The binder covers a mostly helical surface of its target, a SpoU-type tRNA/rRNA methyltransferase domain protein from the bacterial candidate phyla. Exposed isoleucines, leucines and a tryptophan lie there among polar side chains and charged loops.

Target sequence: MHSLHFVAVNIRSAHNVGSLFRTADALGVAKIWLTGYTPTPEHAQVKKTALGAETSVPWEHVTDPIECLERLRRDGVRLVALEKADRSTDLADYVPVFPIALVLGNEVDGLTTMQIARCDEVVSIRQHGKKESLNVTIAAAIAAWGILNR

The starting design is a 68-residue minibinder that lays two helices across this surface.

Starting sequence: MESDAEQVAEILQRLFRGRRDSPGGRGRRNADGAKSDEDQIASARRLFKLLLEQLRDEDEERRERRRQ

In silico complex, binder last:
Amino acid sequence: MHSLHFVAVNIRSAHNVGSLFRTADALGVAKIWLTGYTPTPEHAQVKKTALGAETSVPWEHVTDPIECLERLRRDGVRLVALEKADRSTDLADYVPVFPIALVLGNEVDGLTTMQIARCDEVVSIRQHGKKESLNVTIAAAIAAWGILNR
Amino acid sequence: MESDAEQVAEILQRLFRGRRDSPGGRGRRNADGAKSDEDQIASARRLFKLLLEQLRDEDEERRERRRQ
């Protein structure tokens, strides 16, 4: 079984968290880890945008993002940051090794250098030219699809 | 919104073509290669619909914030 988790690190928008749940439900993501100040389904705005997906997709809140990453690593889960970085691999060339946790940074700052350093791999979605950065939930959906359908 | 949708479509087309042309993809994981291709196309179509809906919802939320 190809197991993929999402790890949301300090995502700001309850709307984006709700969208992440809908994506996870649609693609068969096994669990969402909501870390730091990321809103949880206990907040009304997350429930409003998740449209029931929050009851289908297992989730857990972990206050410290680094602690969450360390727990997953100890459990044998490969940590893959979705971020533009010097060592990033384009998603099109990435060959997944399951189980995987896809690590997602917040809408403004992404992942910190320390958070990226804790990940086994870094993957980015290559885009041509001057195109604007993708919203984190859109990027997560594309990456999860690409990973699960290799 | 239209530019974002075009951006997403281009990315998905590139990823779909890469998957079809990968060495593992050409040898095919099963004897029903056409069935596997149909599953992949259906999966990509579902993803694209999901993403278009999310882009529309984001655009509507932005417009509502400006009115408020």
């Amino acid at each position: 079984m190809h197991s993929l988790h999402f790890v949301a690190v300090n995502i700001r928008s309850a709307h984006n968290v709700g969208s992440l749940f809908r994506t996870a439900d649609a693609l068969g993501v096994a669990k969402i880890w909501l870390t730091g100040y990321t809103p949880t389904p206990e907040h009304a705005q997350v429930k409003k945008t998740a449209l029931g997906a929050e009851t289908s997709v297992p989730w857990e809140h972990v206050t410290d993002p680094i602690e969450c990453l360390e727990r997953l690593r100890r459990d044998g889960v490969r940590l893959v940051a979705l971020e533009k970085a010097d060592r990033s691999t384009d998603l099109a060339d990435y060959v997944p090794v399951f189980p995987i946790a896809l690590v997602l940074g917040n809408e403004v700052d992404g992942l910190t250098t320390m958070q990226i350093a804790r990940c086994d791999e870094v993957v980015s979605i290559r885009q041509h030219g001057k195109k604007e950065s993708l919203n984190v939930t859109i990027a997560a959906a594309i990456a999860a699809w690409g990973i699960l359908n290799r | 919104m239209e530019s974002d949708a075009e951006q997403v479509a281009e990315i998905l087309q590139r990823l779909f073509r890469g998957r079809r042309d990968s060495p593992g993809g050409r040898g095919r994981r099963n004897a029903d290669g056409a069935k596997s291709d149909e599953d992949q196309i259906a999966s990509a179509r579902r993803l694209f619909k999901l993403l278009l809906e999310q882009l529309r919802d984001e655009d509507e939320e932005r417009r509502e914030r400006r009115r408020q």

Each variant is made from the best design so far, the incumbent, and substitutions always refer to the binder. All structures and binding effects here are computed rather than measured, and may be mistaken.

## Along the second helix

Is Ala44Gly/Leu55Tyr/Asp57Gln a good or bad idea for binding? The original residues, in order, graze the target's Trp145, rest on its Ile138 and form a salt bridge with its Arg22.

A bad one: predicted binding drops. The variant cannot be placed reliably on the target, so no contacts explain the loss.

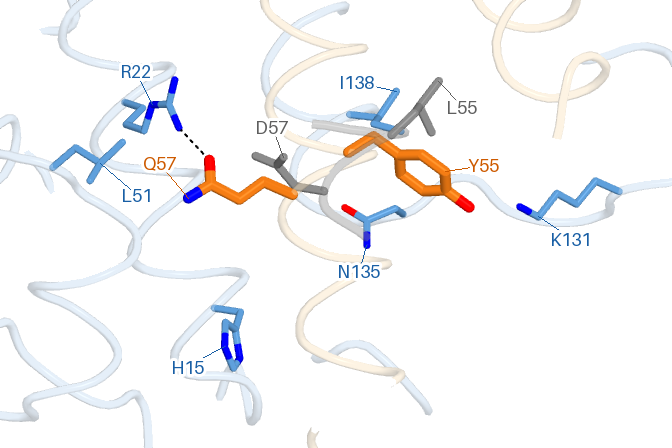
Asp57Gln and Leu55Tyr, with old side chains gray, new ones orange, and target residues including Arg22 and Ile138 blue. Each close-up shows one of several predicted models, with close polar atoms joined by dashes; the discussion ignores those that don't recur across predictions.

## A leucine from each helix

What does Leu15Met/Leu51Asp do to affinity? The binder's Leu15 touches target Leu91 and Ala92, and its Leu51 touches target Ile138 and Ile142.

It lowers predicted affinity, and no dependable pose emerges. Placing a charge against two isoleucines is a plausible cost, though the methionine may also matter.

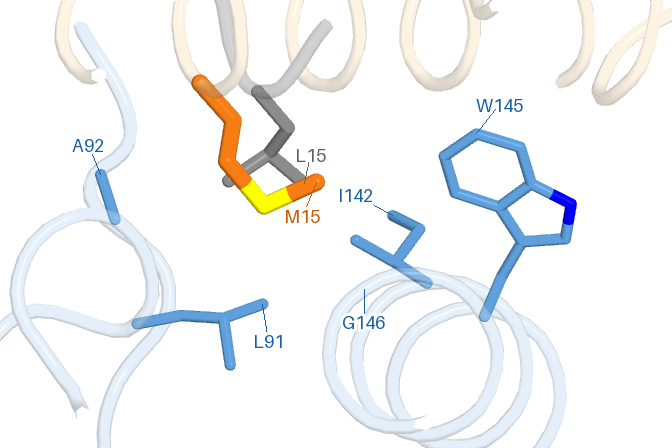
Leu15Met beside target Leu91 and Ala92.

## Two hydroxyls and a ring

If built, would Gln7Ser/Leu47Phe/Leu50Thr beat the incumbent? Binder Gln7 hydrogen-bonds to target Gln127. The first leucine meets target Leu27, Ala141 and Trp145, and the second meets target Thr23.

Probably not; it is predicted to fall short. Its position on the target is too uncertain to say why.

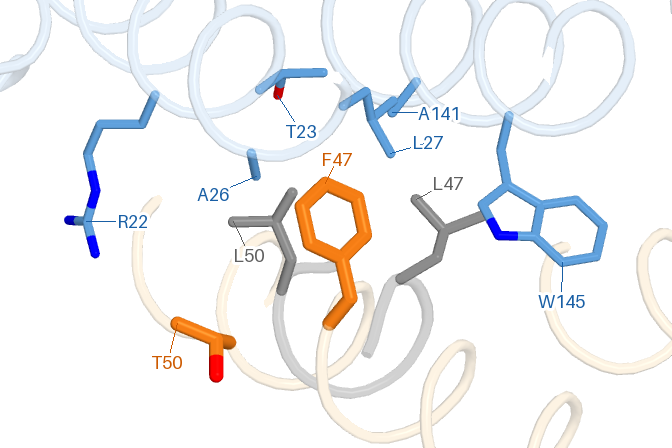
Leu47Phe and Leu50Thr near target Thr23, Leu27 and Trp145.

## Around the target's Thr23

Is Leu50His/Gln54Leu a good move? The leucine leans on target Thr23, while the glutamine hydrogen-bonds to it and touches target Ile138.

A very good one: predicted affinity rises sharply, and this becomes the incumbent. Binder His50 takes over the hydrogen bond and lies against target Arg22, while binder Leu54 meets target Ser19 and Ile138. Binder Glu64 also gains a salt bridge to target Lys48. The pair may work by keeping the threonine's hydroxyl satisfied while giving the isoleucine a greasier neighbor.

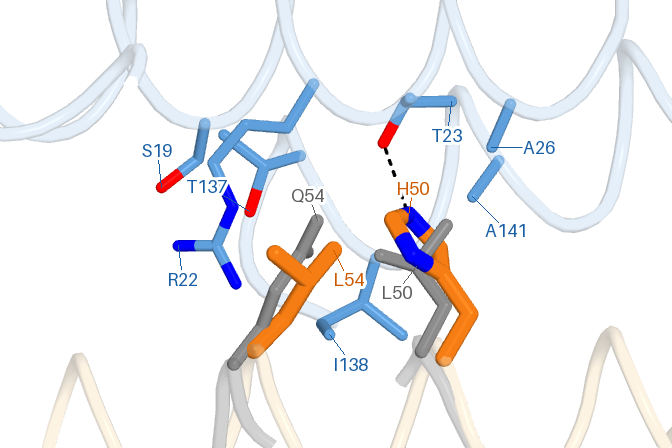
Gln54Leu and Leu50His with target Ser19, Arg22, Thr23 and Ile138.

## Three nonpolar swaps

How does Leu12Ile/Ala44Pro/Leu54Phe affect affinity? The outgoing residues touch, respectively, the target's Ile142, its Trp145, and its Ser19 and Ile138.

Predicted affinity falls steeply. Binder Ile12 has no steady contact, and the phenylalanine leaves target Ile138 for Arg22 and Thr23, where binder His50 loses its packing. The ring may crowd the histidine, and proline probably strains the helix despite keeping its contact.

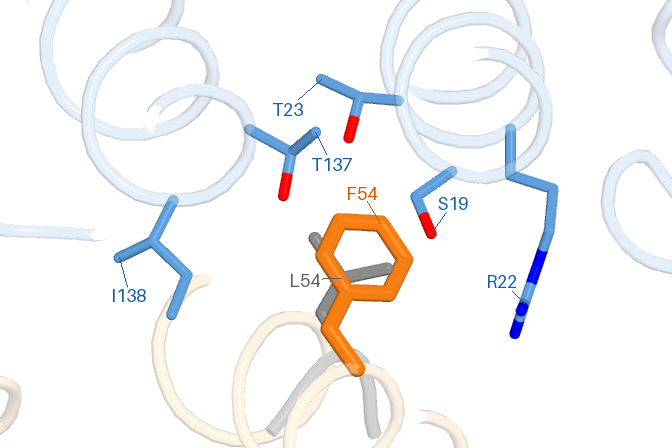
Leu54Phe among target Ser19, Arg22, Thr23 and Ile138.

## Histidine in, histidine out

Would Arg19His/His50Leu/Leu51Ile outbind the incumbent? The arginine reaches target Trp145, Gly146, Asn149 and Arg150, the histidine meets target Arg22 and Thr23, and the leucine covers target Ile138 and Ile142.

Probably not; modelled binding is weaker. Binder Ile51 keeps both contacts, but binder His19 reaches only target Asn149 and Arg150, and binder Leu50 cannot hydrogen-bond to the threonine. Lost hydrogen bonds are a likely contributor.

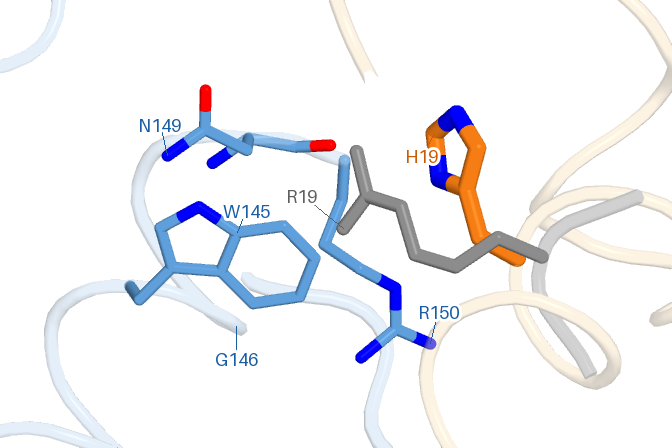
Arg19His beside target Trp145, Gly146, Asn149 and Arg150.

## Methionine at position 54

Binder Leu54 sits against target Ser19 and Ile138. Is Leu54Met a good idea?

No, predicted binding drops. Methionine keeps target Ile138 but trades Ser19 for Thr137. Being hydrophobic is apparently not enough, and leucine's compact, branched shape may fit better than a long, flexible chain.

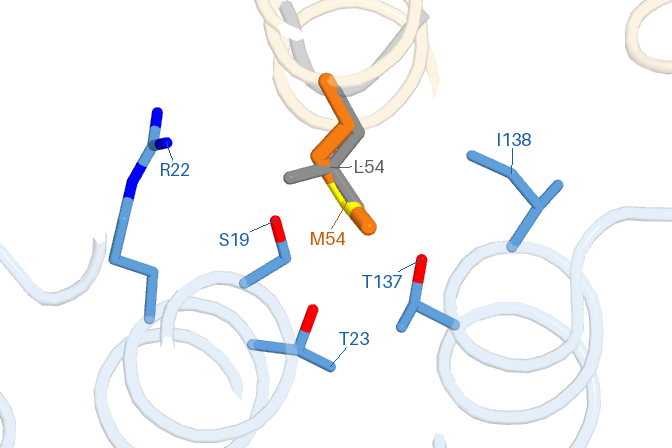
Leu54Met with target Ser19, Thr137 and Ile138.

## Facing the tryptophan

Binder Ala44 touches target Trp145. What does Ala44Leu do to affinity?

It raises predicted affinity and is carried forward. Leucine rests on the same tryptophan, which binder Leu15 now touches too, although binder Glu64 loses its salt bridge. The larger side chain probably buries more of the broad indole ring.

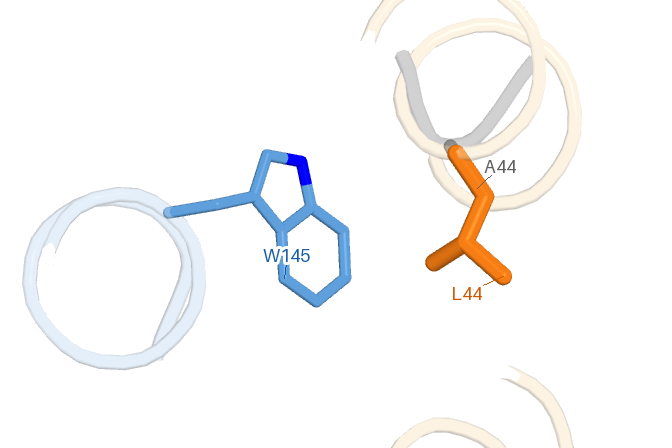
Ala44Leu against target Trp145.

## Along the target's loops

If made, would Gln7Glu/Arg14Asp/Ser22His beat the incumbent? The glutamine hydrogen-bonds to target Gln127 and the Glu132 backbone, the arginine pairs with target Asp90, and the serine, in a binder loop, hydrogen-bonds to target Arg150.

Probably not; it is expected to bind less well. The glutamate keeps target Gln127, the aspartate turns to target His128, and the histidine merely brushes target Asp93. Several polar links vanish together, leaving the cause open.

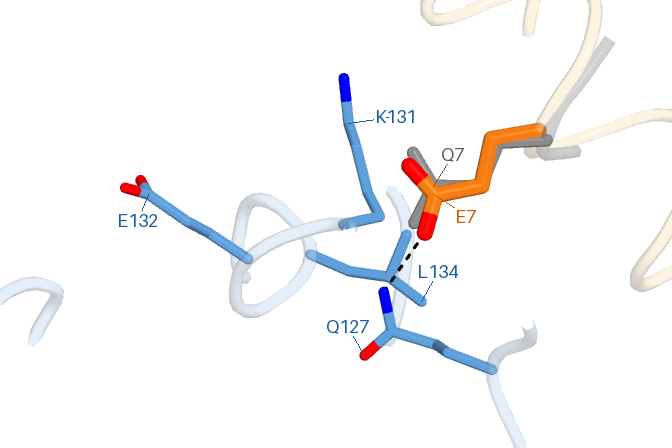
Gln7Glu near target Gln127, Lys131 and Glu132.

## Two acids and a valine

Is Arg14Asp/Leu15Val/Asp57Glu good or bad for binding? The arginine and aspartate form salt bridges with target Asp90 and Arg22, and the leucine touches target Leu91, Ala92 and Trp145.

Bad, by prediction. The glutamate preserves its bridge, but the new aspartate shifts to target His128, and valine, perhaps too short, misses target Ala92.

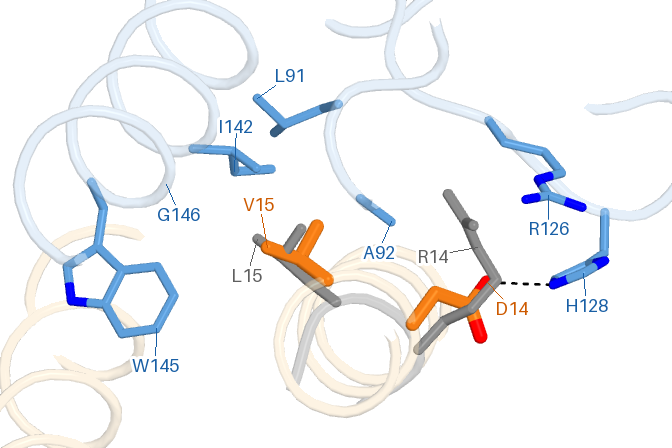
Leu15Val and Arg14Asp near target Leu91, Ala92 and His128.

## Position 14 alone

What does Arg14Asp do by itself? Besides pairing with target Asp90, the arginine hydrogen-bonds to the backbone of target Arg126.

Nothing meaningful; predicted affinity holds steady, and the incumbent stays. A new hydrogen bond to target His128 may compensate. The previous two losses therefore probably involve the accompanying substitutions.

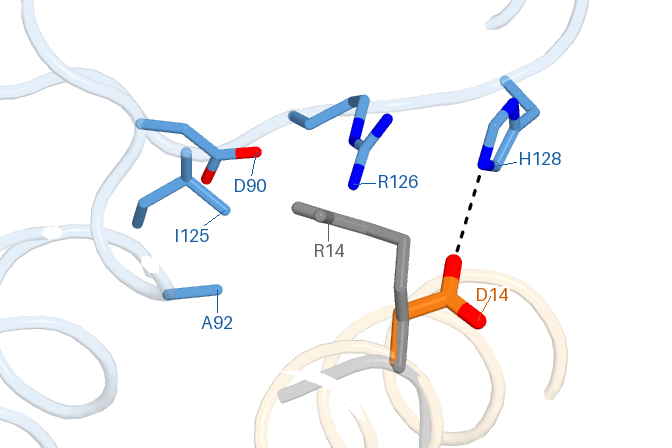
Arg14Asp with target Asp90, Arg126 and His128.

## A pair of amides

Would Arg19Asn/Leu54Gln bind better than the incumbent? The arginine contacts target Gly146, Asn149 and Arg150, and the leucine contacts target Ser19 and Ile138.

Very unlikely; it is predicted to fall far short. Asparagine hydrogen-bonds to target Asn149 and Arg150 but loses Gly146. Glutamine bonds to target Thr23 and the Ser19 backbone while still touching Ile138. These bonds may not repay the cost of stripping water from the amides.

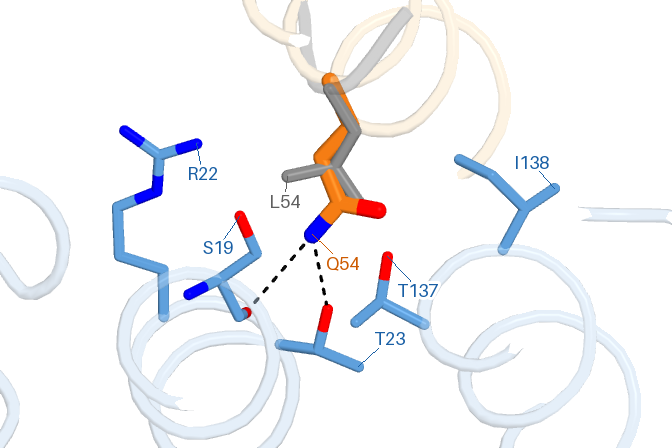
Leu54Gln with target Ser19, Thr23 and Ile138.

## Three leucines

Is Leu15Val/Leu51Met/Leu55Ile a good idea? Binder Leu15 touches target Leu91, Ala92 and Trp145, while the other two leucines share target Ile138.

No, modelled binding drops heavily. Valine retains only target Leu91 and isoleucine scarcely reaches target Ile138, although methionine adds target Ala141. Valine and isoleucine branch next to the backbone, which may cost both reach and helix stability.

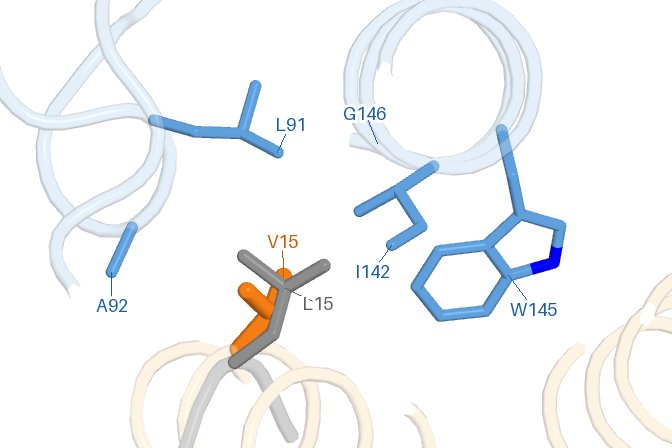
Leu15Val near target Leu91, Ala92 and Trp145.

## A glycine and two acids

What does Gly18Ala/Asp57Glu/Glu58Ile do to affinity? The glycine has no steady partner, the aspartate pairs with target Arg22, and the glutamate just grazes target His15 and Asn135.

It raises predicted affinity, giving a new incumbent. Alanine reaches target Ala92, isoleucine settles on target Asn135 and Ile138, and binder Glu57 and Glu53 both pair with target Arg22. Added nonpolar contact plausibly helps, but no single substitution can claim the credit.

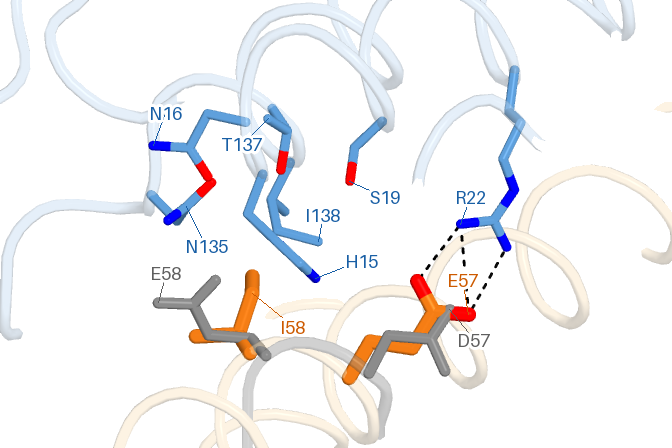
Glu58Ile and Asp57Glu with target Arg22, Asn135 and Ile138.

## Polar swaps on the first helix

If built, would Gln7Asn/Ile11Gln/Arg19Ser come out ahead? The glutamine bonds to target Gln127, the isoleucine nestles among target Ile125, Gln127, Leu134 and Ile142, and the arginine reaches from target Trp145 to Arg150.

Probably not; computed binding weakens. Asparagine touches only target Lys131, the new glutamine loses target Leu134 and Ile142, and serine just skims target Arg150. Shorter reach and a polar group in a greasy pocket could both contribute.

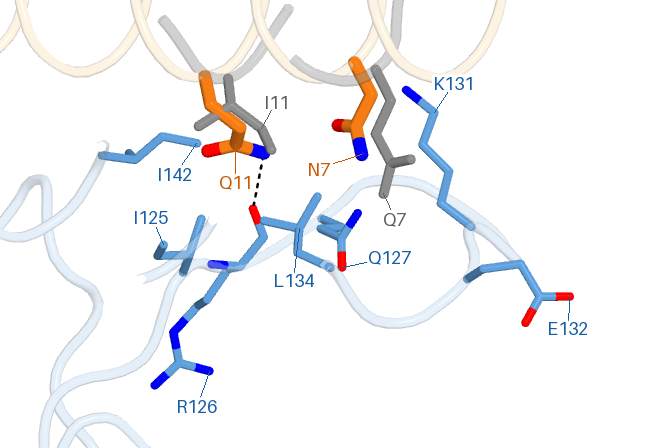
Ile11Gln and Gln7Asn near target Ile125, Gln127 and Leu134.

## Two added charges

Is Gln7Glu/Ala42Arg good or bad for binding? The glutamine contacts target Gln127, Glu132 and Leu134, while the alanine has no lasting target contact.

Neither, really; predicted binding holds steady and the incumbent remains. Glutamate keeps the bond to target Gln127 and touches Lys131, while arginine finds no partner on the target.

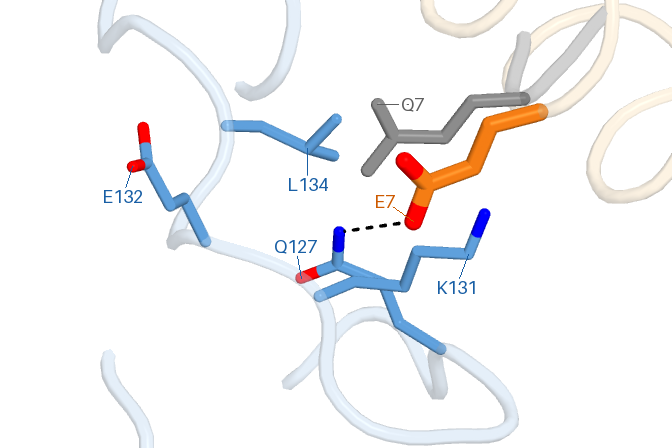
Gln7Glu beside target Gln127, Lys131 and Leu134.

## Position 7 alone

What does Gln7Glu do on its own, starting from those same contacts?

Predicted affinity hardly moves, so glutamine stays. Contact with target Lys131 may offset the loss of Glu132 and Leu134. With Arg14Asp also neutral alone, suspicion for their earlier joint loss falls on Ser22His, though that substitution has not been isolated.

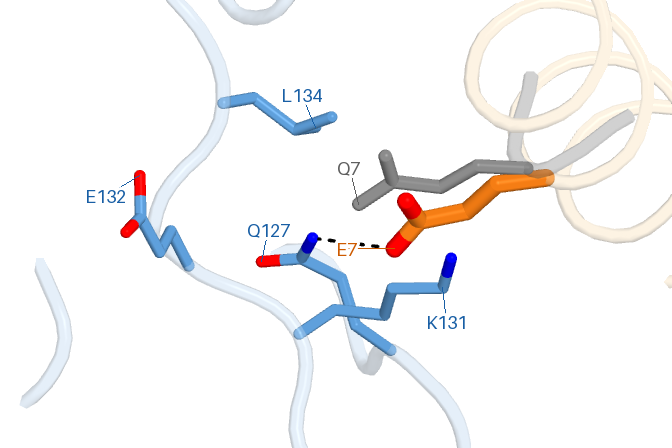
Gln7Glu among target Gln127, Lys131, Glu132 and Leu134.

## Across the interface

Would Arg14Phe/His50Ser/Glu61Leu beat the incumbent? The outgoing residues make, in order, a salt bridge to target Asp90 and hydrogen bonds to target Thr23 and His15.

Very unlikely; predicted binding is far weaker, with no trustworthy pose to inspect. Removing these polar links together may be too much.

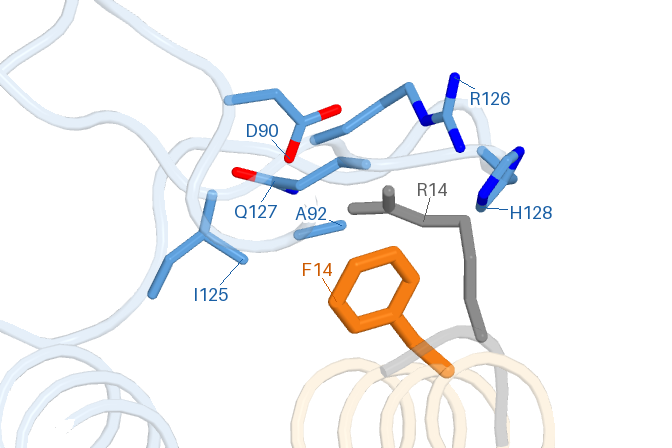
Arg14Phe near target Asp90, Arg126 and His128.

## What the target wants

The best design carries Gly18Ala/Ala44Leu/Leu50His/Gln54Leu/Asp57Glu/Glu58Ile. It is predicted to bind far better than the start, with a confidently modelled interface.

Final sequence: MESDAEQVAEILQRLFRARRDSPGGRGRRNADGAKSDEDQIASLRRLFKHLLELLREIDEERRERRRQ

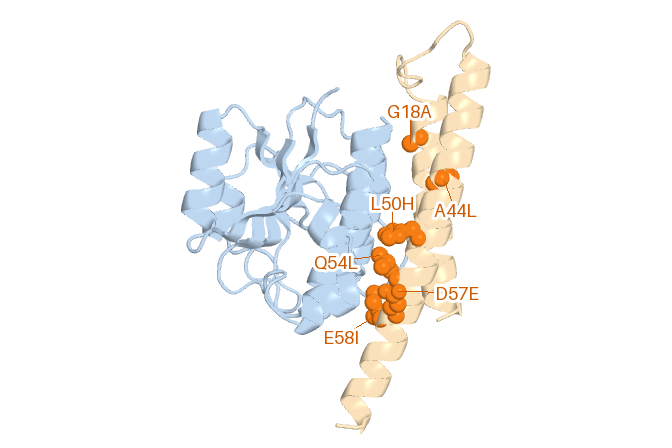
The final complex, with the target pale blue, the binder pale orange and the changed side chains as orange spheres.

The predictions favor nonpolar cover over the target's Ile138, Ile142 and Trp145, supplied by the binder's Ile11, Ile58 and leucines at 12, 44, 47, 51, 54 and 55. The cleanest evidence is for leucine over alanine at 44 and over methionine at 54. Binder Leu15 and Ala18 extend this cover to the patch around target Ala92.

Around that core, they favor a binder with histidine at 50 to hydrogen-bond to target Thr23, acids at 53 and 57 facing target Arg22, and a long arginine at 19 reaching the backbone of target Gly146 and Asn149. These preferences rest on modelled contacts and grouped substitutions. Binder positions 7 and 14 each tolerate an acid without gain.

The predictions lean against variants that put polar or charged groups at binder positions 11, 51 or 54, shorten the side chains at 15 or 19, bring a bulky ring to 54, or place glycine or proline in the helix at 44.